Target, the ribosomal silencing factor RsfS from Microthrix: MTLETDELTNLDVDTVALARAASFAADAKDGAAIEVLDVSGVQVMCDVFVLVSGRTERQVKAIADEVEAVVRERTGRTPQSVEGRDSLRWVLLDYGDVIVHAFVEEDRGYYRLERLYGDVPRLQWQ

Starting antibody Fv, numbered sequentially along each chain: VH: QVQLVQSGAEVKKPGSSVKVSCKASGGIFDYALYHWVRQAPGQGLEWIGRIIPVRDITNYNQKFKGRATITADKSTSTAYMELSSLRSEDTAVYYCARSDILSFYYFQYWGQGTLVTVSS VL: QIQLTQSPSSLSASVGDRVTITCSASSSVSLLYWYQQKPGKAPKAWIYYTDELESGVPSRFSGSGSGTDYTLTISSLQPEDFATYYCQQYSNFTMTFGGGTKVEIK

Backbone model:
């Protein structure tokens, strides 16, 4: 049976590849609670969120830097915008179709996004 | 701290148009949703539509499609709503509201409102 | 488009009373939001994600529910709680509000 574009698995192959590269990079820097969310059914801004937390602002920086490096290496893509580098409590990497969110554990932002999108499909990234 | 400041009250004749502005300060303007919500006297809240400035995407309540136009100017951090072909039943307070990416589709911040009176 | 029906449309209660406001959706929704509006003022964000209180909201307020049936409860009504309360939902890229519940203090 073949799944079509309105099925849960109908994300663009390049979008999924970018999300997996980002997740791999976050894991390589010991990022916690890594989740890949298919938000395409509810979100008008993008198709996929990648969520990750770090214990400290320093680890959040390491995660964000590694995500940029690995995504560039594996996909050739760089973010359209990066927000939050000055505080490192919430760093947002906007690739257009994928947005990567890295939060320090003390910040409630991870909880807010995870709760908001509690019912959307999670993609395997390992 | 996010603040939304709207343009002042307007009195309009039937058949004309009105354009209400909403200047945002604080937060990241491009990565938020700006909504327009109206409230006729003694009535409830009615969603008109929204814009996402970073993507220049608009969505409208079907009731207002064809009459409402929502825009944003990223350089001035200002959202606009224009309503054309005004009728007396369009008399209402028009609010802008902001959803940020952490509180998506939740109207966390509200402007002070703009009274638009349509009378002949 | 999902319709939200609030009940009651208005109520009058004494200081200290437990007050419950309901919001019923025409079909299932995932999360529900509440706003407080005082006369002549813009609405204020009050409860998000069904049961999370916005910053500064007194702990006597609570939200609950799932599927089609949601409530806002004030455990011990205070004079400053006089307001109209609106529920709101998001689904299918559109947003709708309930009709509001006006709470009056006797």

The site on RsfS spans a loop from Gly41 to Met45, strands carrying Trp90, Leu92 and Asp94, and a largely helical stretch around Arg115 and Leu116. Antibody residues are marked VH or VL; all others are the target's. Every structure and binding effect here is computed, not measured.

## Round 1

VH Phe104 rests against Gln43 and Met45, and VL Tyr90 hydrogen-bonds to the Val42 backbone. Which binds more tightly, the VH F104T, VL Y90K variant or its parent, the best design so far?

Prediction: The parent, by far. The variant has no reliable pose. Lost aromatic packing or the added charge could be responsible.

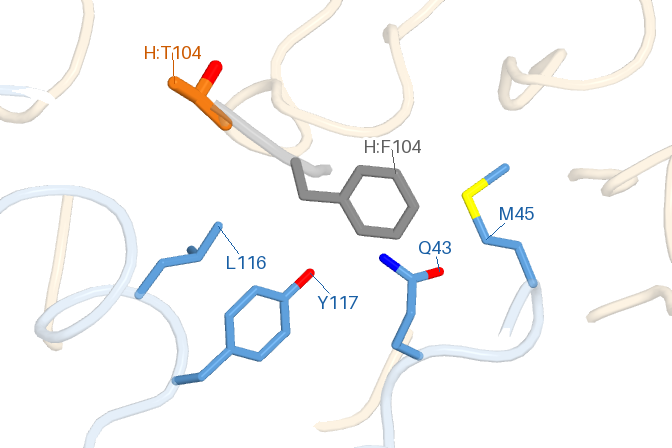
VH F104T near Gln43 and Met45, with the old side chain gray, the new one orange and target residues blue. These views use one predicted model apiece and draw its polar contacts as dashes; the description keeps to bonds found in a majority of the models.

## Round 2

VH Ile101 nestles among Met45, Phe49, Trp90, Leu92 and His101. How does VH I101A affect the bound state?

Prediction: It is greatly destabilised, and the pose becomes uncertain. Alanine probably leaves this hydrophobic patch unfilled.

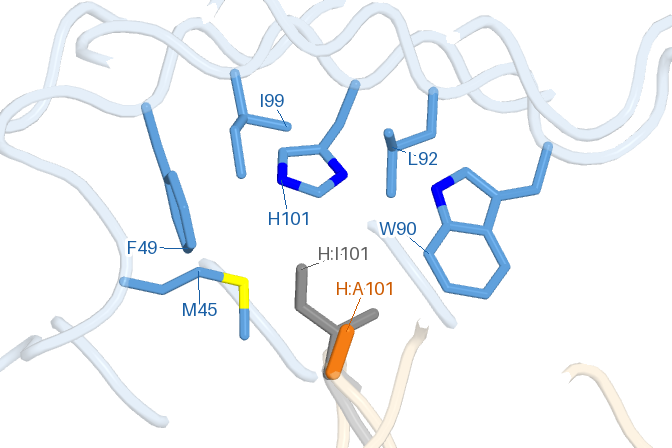
VH I101A, overlaid on the parent's pose, near Met45, Trp90 and Leu92.

## Round 3

VH Val54 touches Met45. How does predicted affinity change with VH V54Y?

Prediction: It falls. The tyrosine keeps that contact and hydrogen-bonds to Gln80 and Asp94, but VH Arg55 loses its Asp94 salt bridge and its hold on Met45, apparently a poor trade.

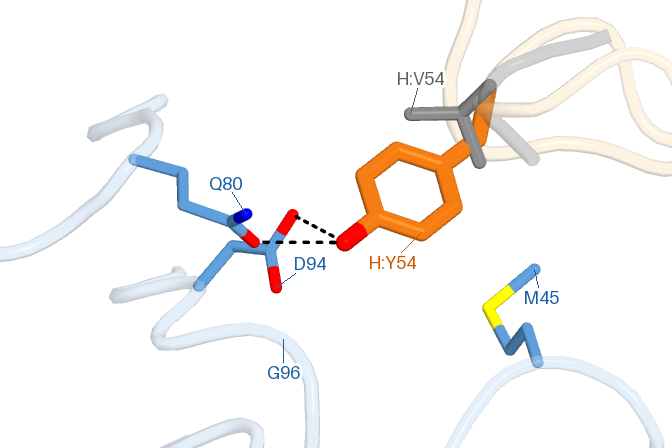
VH V54Y near Met45, Gln80 and Asp94.

## Round 4

VH Tyr31 lies across Ser81, Glu83 and Leu92 and hydrogen-bonds to Asp94. Does VH Y31N or the parent bind more tightly?

Prediction: The parent, by a wide margin. The variant cannot be placed reliably. Asparagine likely lacks the reach and surface of the ring.

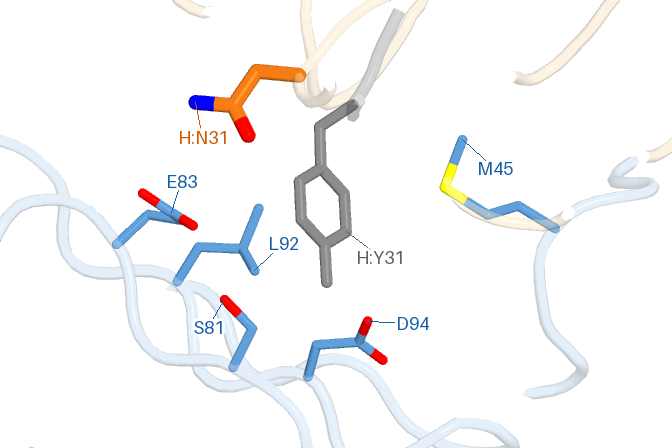
VH Y31N, overlaid on the parent's pose, near Glu83, Leu92 and Asp94.

## Round 5

VH Ile101 occupies the patch by Trp90, while VL Phe93 covers Gly41 through Val44. What do VH I101S and VL F93Y do to the bound state?

Prediction: They strongly destabilise it, leaving no dependable pose. Given the alanine result, the small, polar serine is the likelier cause, though neither mutation is isolated.

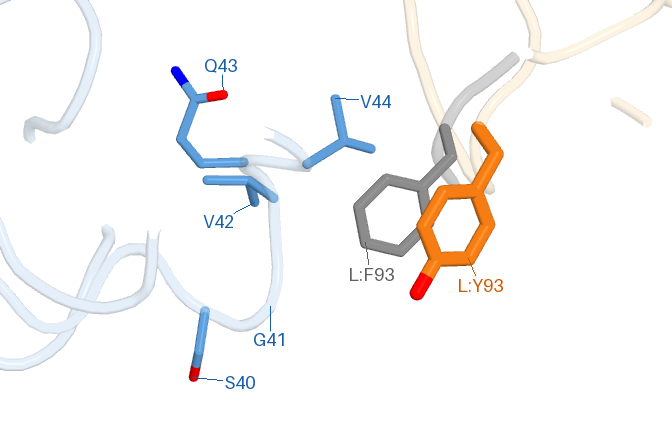
VL F93Y, overlaid on the parent's pose, beside Ser40 through Val44.

## Round 6

VH Leu102 contacts Trp90, Phe103, Gly109 and Leu113. What happens to predicted affinity with VH L102Y?

Prediction: It falls sharply, and the pose is unresolved. Tyrosine may be too bulky or polar for this hydrophobic spot.

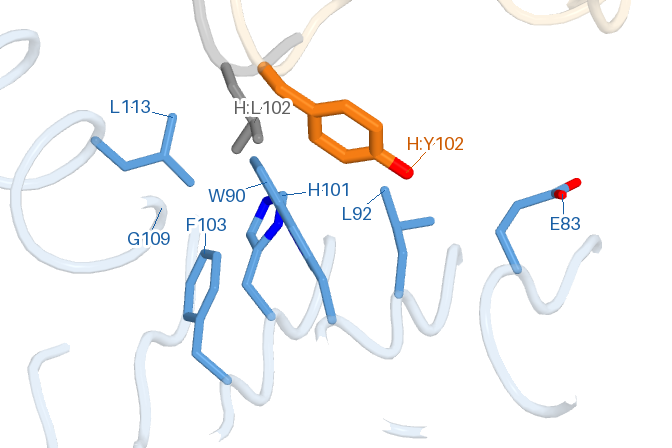
VH L102Y near Trp90, Phe103 and Leu113.

## Round 7

VH Ile57 grazes Val44, and VH Leu102 sits against Trp90 and Phe103. Which binds more tightly, the parent or the VH I57R, VH L102K variant?

Prediction: The parent, by far. No trustworthy pose emerges. Burying lysine's charge is plausibly costly, although the arginine may contribute.

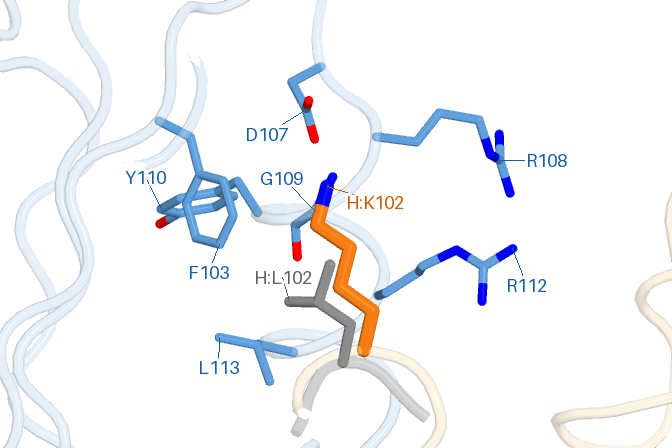
VH L102K, overlaid on the parent's pose, near Phe103, Arg112 and Leu113.

## Round 8

VL Met95 makes no lasting contact with the target. How does VL M95F affect the bound state?

Prediction: It is stabilised, and this variant becomes the parent. The phenylalanine has no consistent target contact either, so the effect is presumably indirect. VH Leu102 trades Gly109 for Phe49, His101 and a hydrogen bond from its backbone to Tyr117. VH Tyr105 and VL Tyr49 lose hydrogen bonds to the target's backbone.

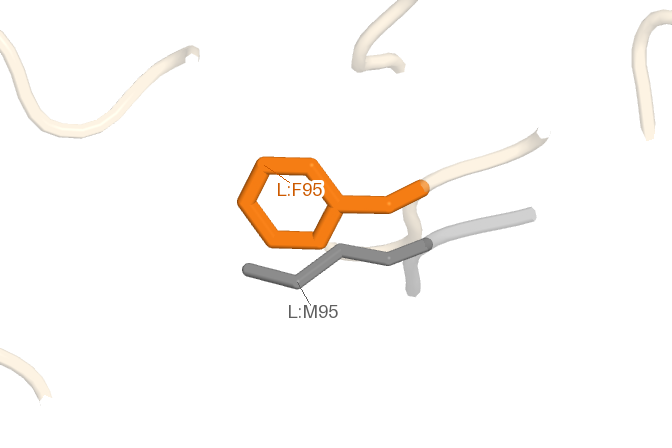
VL M95F, with no target residue close enough to draw.

## Round 9

VH Ile52 now touches Met45, and VH Tyr105 touches Leu116. How does predicted affinity respond to VH I52Q with VH Y105L?

Prediction: It drops steeply, with no settled pose. Polar glutamine may suit Met45 poorly, but the two effects cannot be separated.

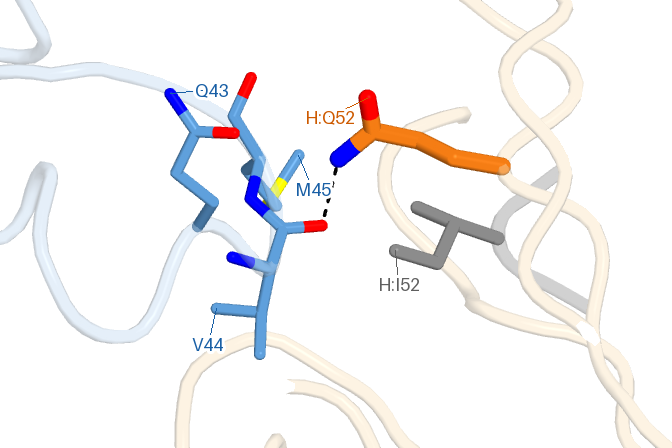
VH I52Q near Gln43, Val44 and Met45.

## Round 10

VH Ile101 meets Met45, Trp90, Leu92 and His101. Does VH I101V or the parent bind more tightly?

Prediction: The parent, by a large margin. Removing just one carbon leaves the pose uncertain, suggesting that size and shape matter alongside hydrophobicity.

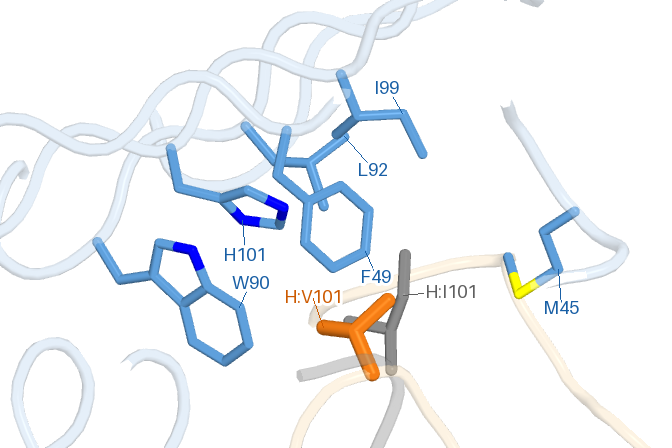
VH I101V near Met45, Trp90, Leu92 and His101.

## Round 11

VL Glu52 forms a salt bridge with Arg115. What does VL E52Q do to the bound state?

Prediction: It is destabilised. Glutamine only brushes Arg115, and VH Phe104 loses contact with Val42 and Tyr117. The negative charge probably helps seat the antibody.

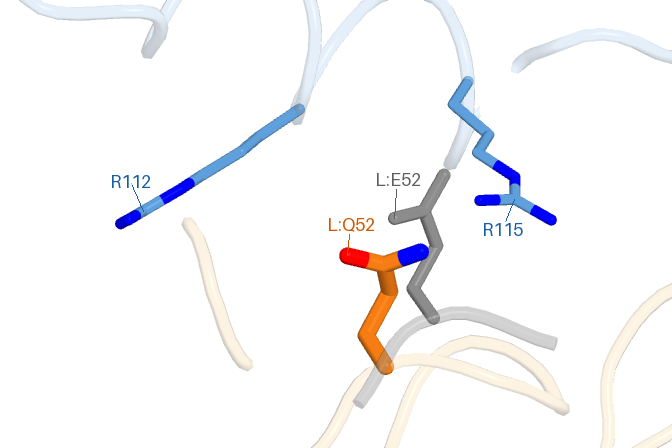
VL E52Q near Arg112 and Arg115.

## Round 12

VH Phe104 contacts Val42, Gln43 and Tyr117, and VL Phe93 lines Gly41 through Val44. How do VH F104H and VL F93W change predicted affinity?

Prediction: It falls a long way. Histidine merely skims Tyr111 and Leu116, while tryptophan keeps Gly41 through Gln43 but loses Val44. Poorer packing at either position could explain this.

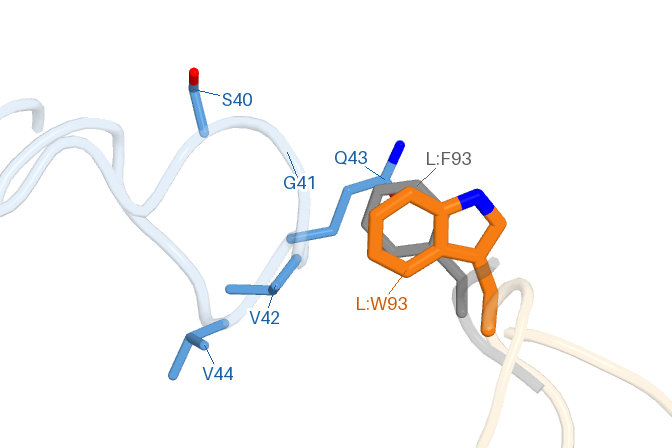
VL F93W beside Ser40 through Val44.

## Round 13

VH Ile28 touches Glu83. VH Arg55 forms a salt bridge with Asp94 and hydrogen-bonds to the Met45 and Gly96 backbones. Which binds more tightly, the VH I28H, VH R55N variant or the parent?

Prediction: The parent, by far. Histidine adds a hydrogen bond to Glu83, but asparagine hardly reaches Met45. Losing the arginine's network is the likelier cause.

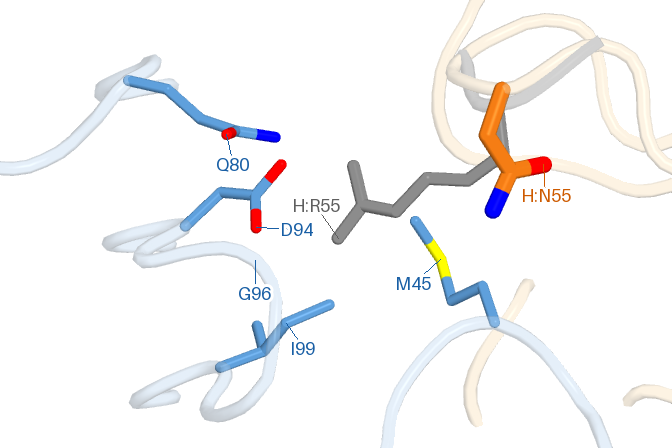
VH R55N near Met45, Asp94 and Gly96.

## Round 14

VH Leu33 scarcely contacts Met45, and VL Asp51 forms a salt bridge with Arg115. How do VH L33Y and VL D51Q affect the bound state?

Prediction: It is stabilised, and both mutations carry forward. Tyrosine hydrogen-bonds to Gln43 and lies against it and Val44, while glutamine holds Arg115 through a hydrogen bond and packing. VH Tyr31 gains Met45 and VH Ile57 gains Val44, though VL Phe93 loses Gln43. Fuller coverage of the loop may help, but neither mutation is tested alone.

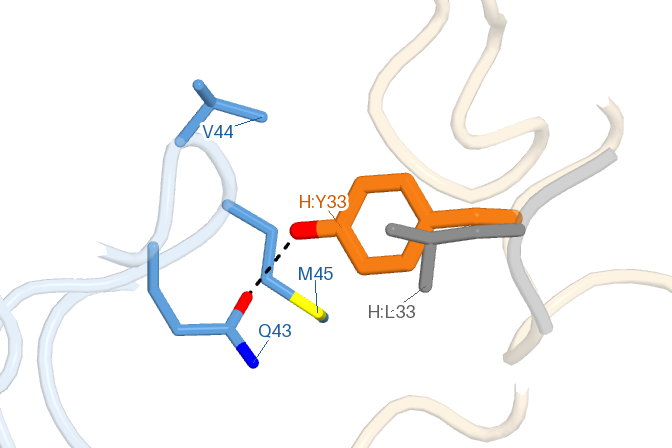
VH L33Y near Gln43, Val44 and Met45.

## Round 15

VH Tyr105 now leans on Val42 and Leu116. What happens to predicted affinity with VH Y105T?

Prediction: It rises, and the mutation is kept. Threonine retains only Leu116, which VH Phe104 now also reaches, and VL Tyr90 loses its packing against Val42. A smaller side chain may let the neighbouring ring settle, though the contacts do not clearly explain the gain.

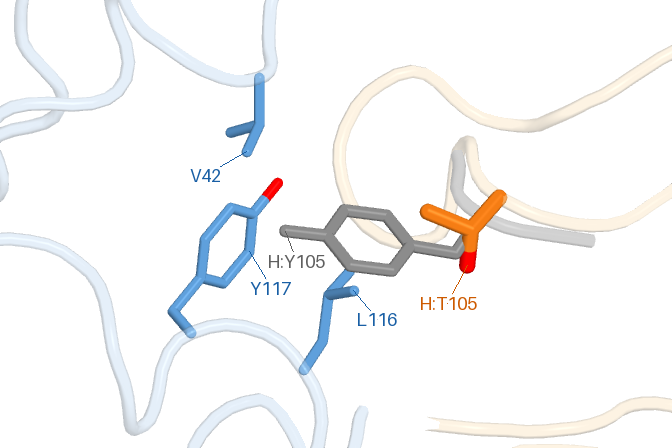
VH Y105T near Val42, Leu116 and Tyr117.

## What does RsfS want from a binder?

The best design combines VH L33Y, VH Y105T, VL D51Q and VL M95F, and is predicted to bind far better than the start.

Its sequence: VH: QVQLVQSGAEVKKPGSSVKVSCKASGGIFDYAYYHWVRQAPGQGLEWIGRIIPVRDITNYNQKFKGRATITADKSTSTAYMELSSLRSEDTAVYYCARSDILSFTYFQYWGQGTLVTVSS VL: QIQLTQSPSSLSASVGDRVTITCSASSSVSLLYWYQQKPGKAPKAWIYYTQELESGVPSRFSGSGSGTDYTLTISSLQPEDFATYYCQQYSNFTFTFGGGTKVEIK

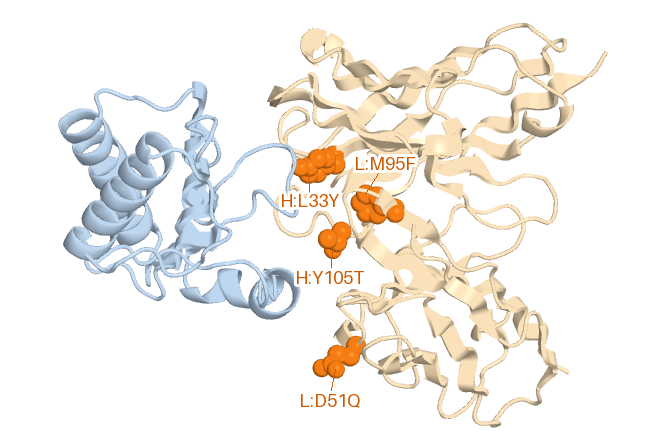
The final complex, with the target pale blue, the antibody pale orange and mutated side chains as orange spheres.

The predictions favor closely fitting aliphatic side chains at the centre, with VH Ile101 against Met45 and VH Leu102 among Phe49, Trp90 and Phe103. Around them, they favor VH Tyr31 and VH Arg55 reaching Asp94, and acidic VL Glu52 facing Arg115. Aromatic rings along the Gly41 to Val44 stretch (VH Tyr33, VH Phe104, VL Tyr90 and VL Phe93) also appear useful, though that evidence comes from paired mutations. Threonine is preferred to tyrosine at VH 105, and phenylalanine to methionine at VL 95, away from the target.

The predictions argue against shrinking VH Ile101 or VH Tyr31, putting bulky or charged groups at VH 102, neutralising VL Glu52, and adding hydrogen bonds at the expense of the VH Arg55 salt bridge.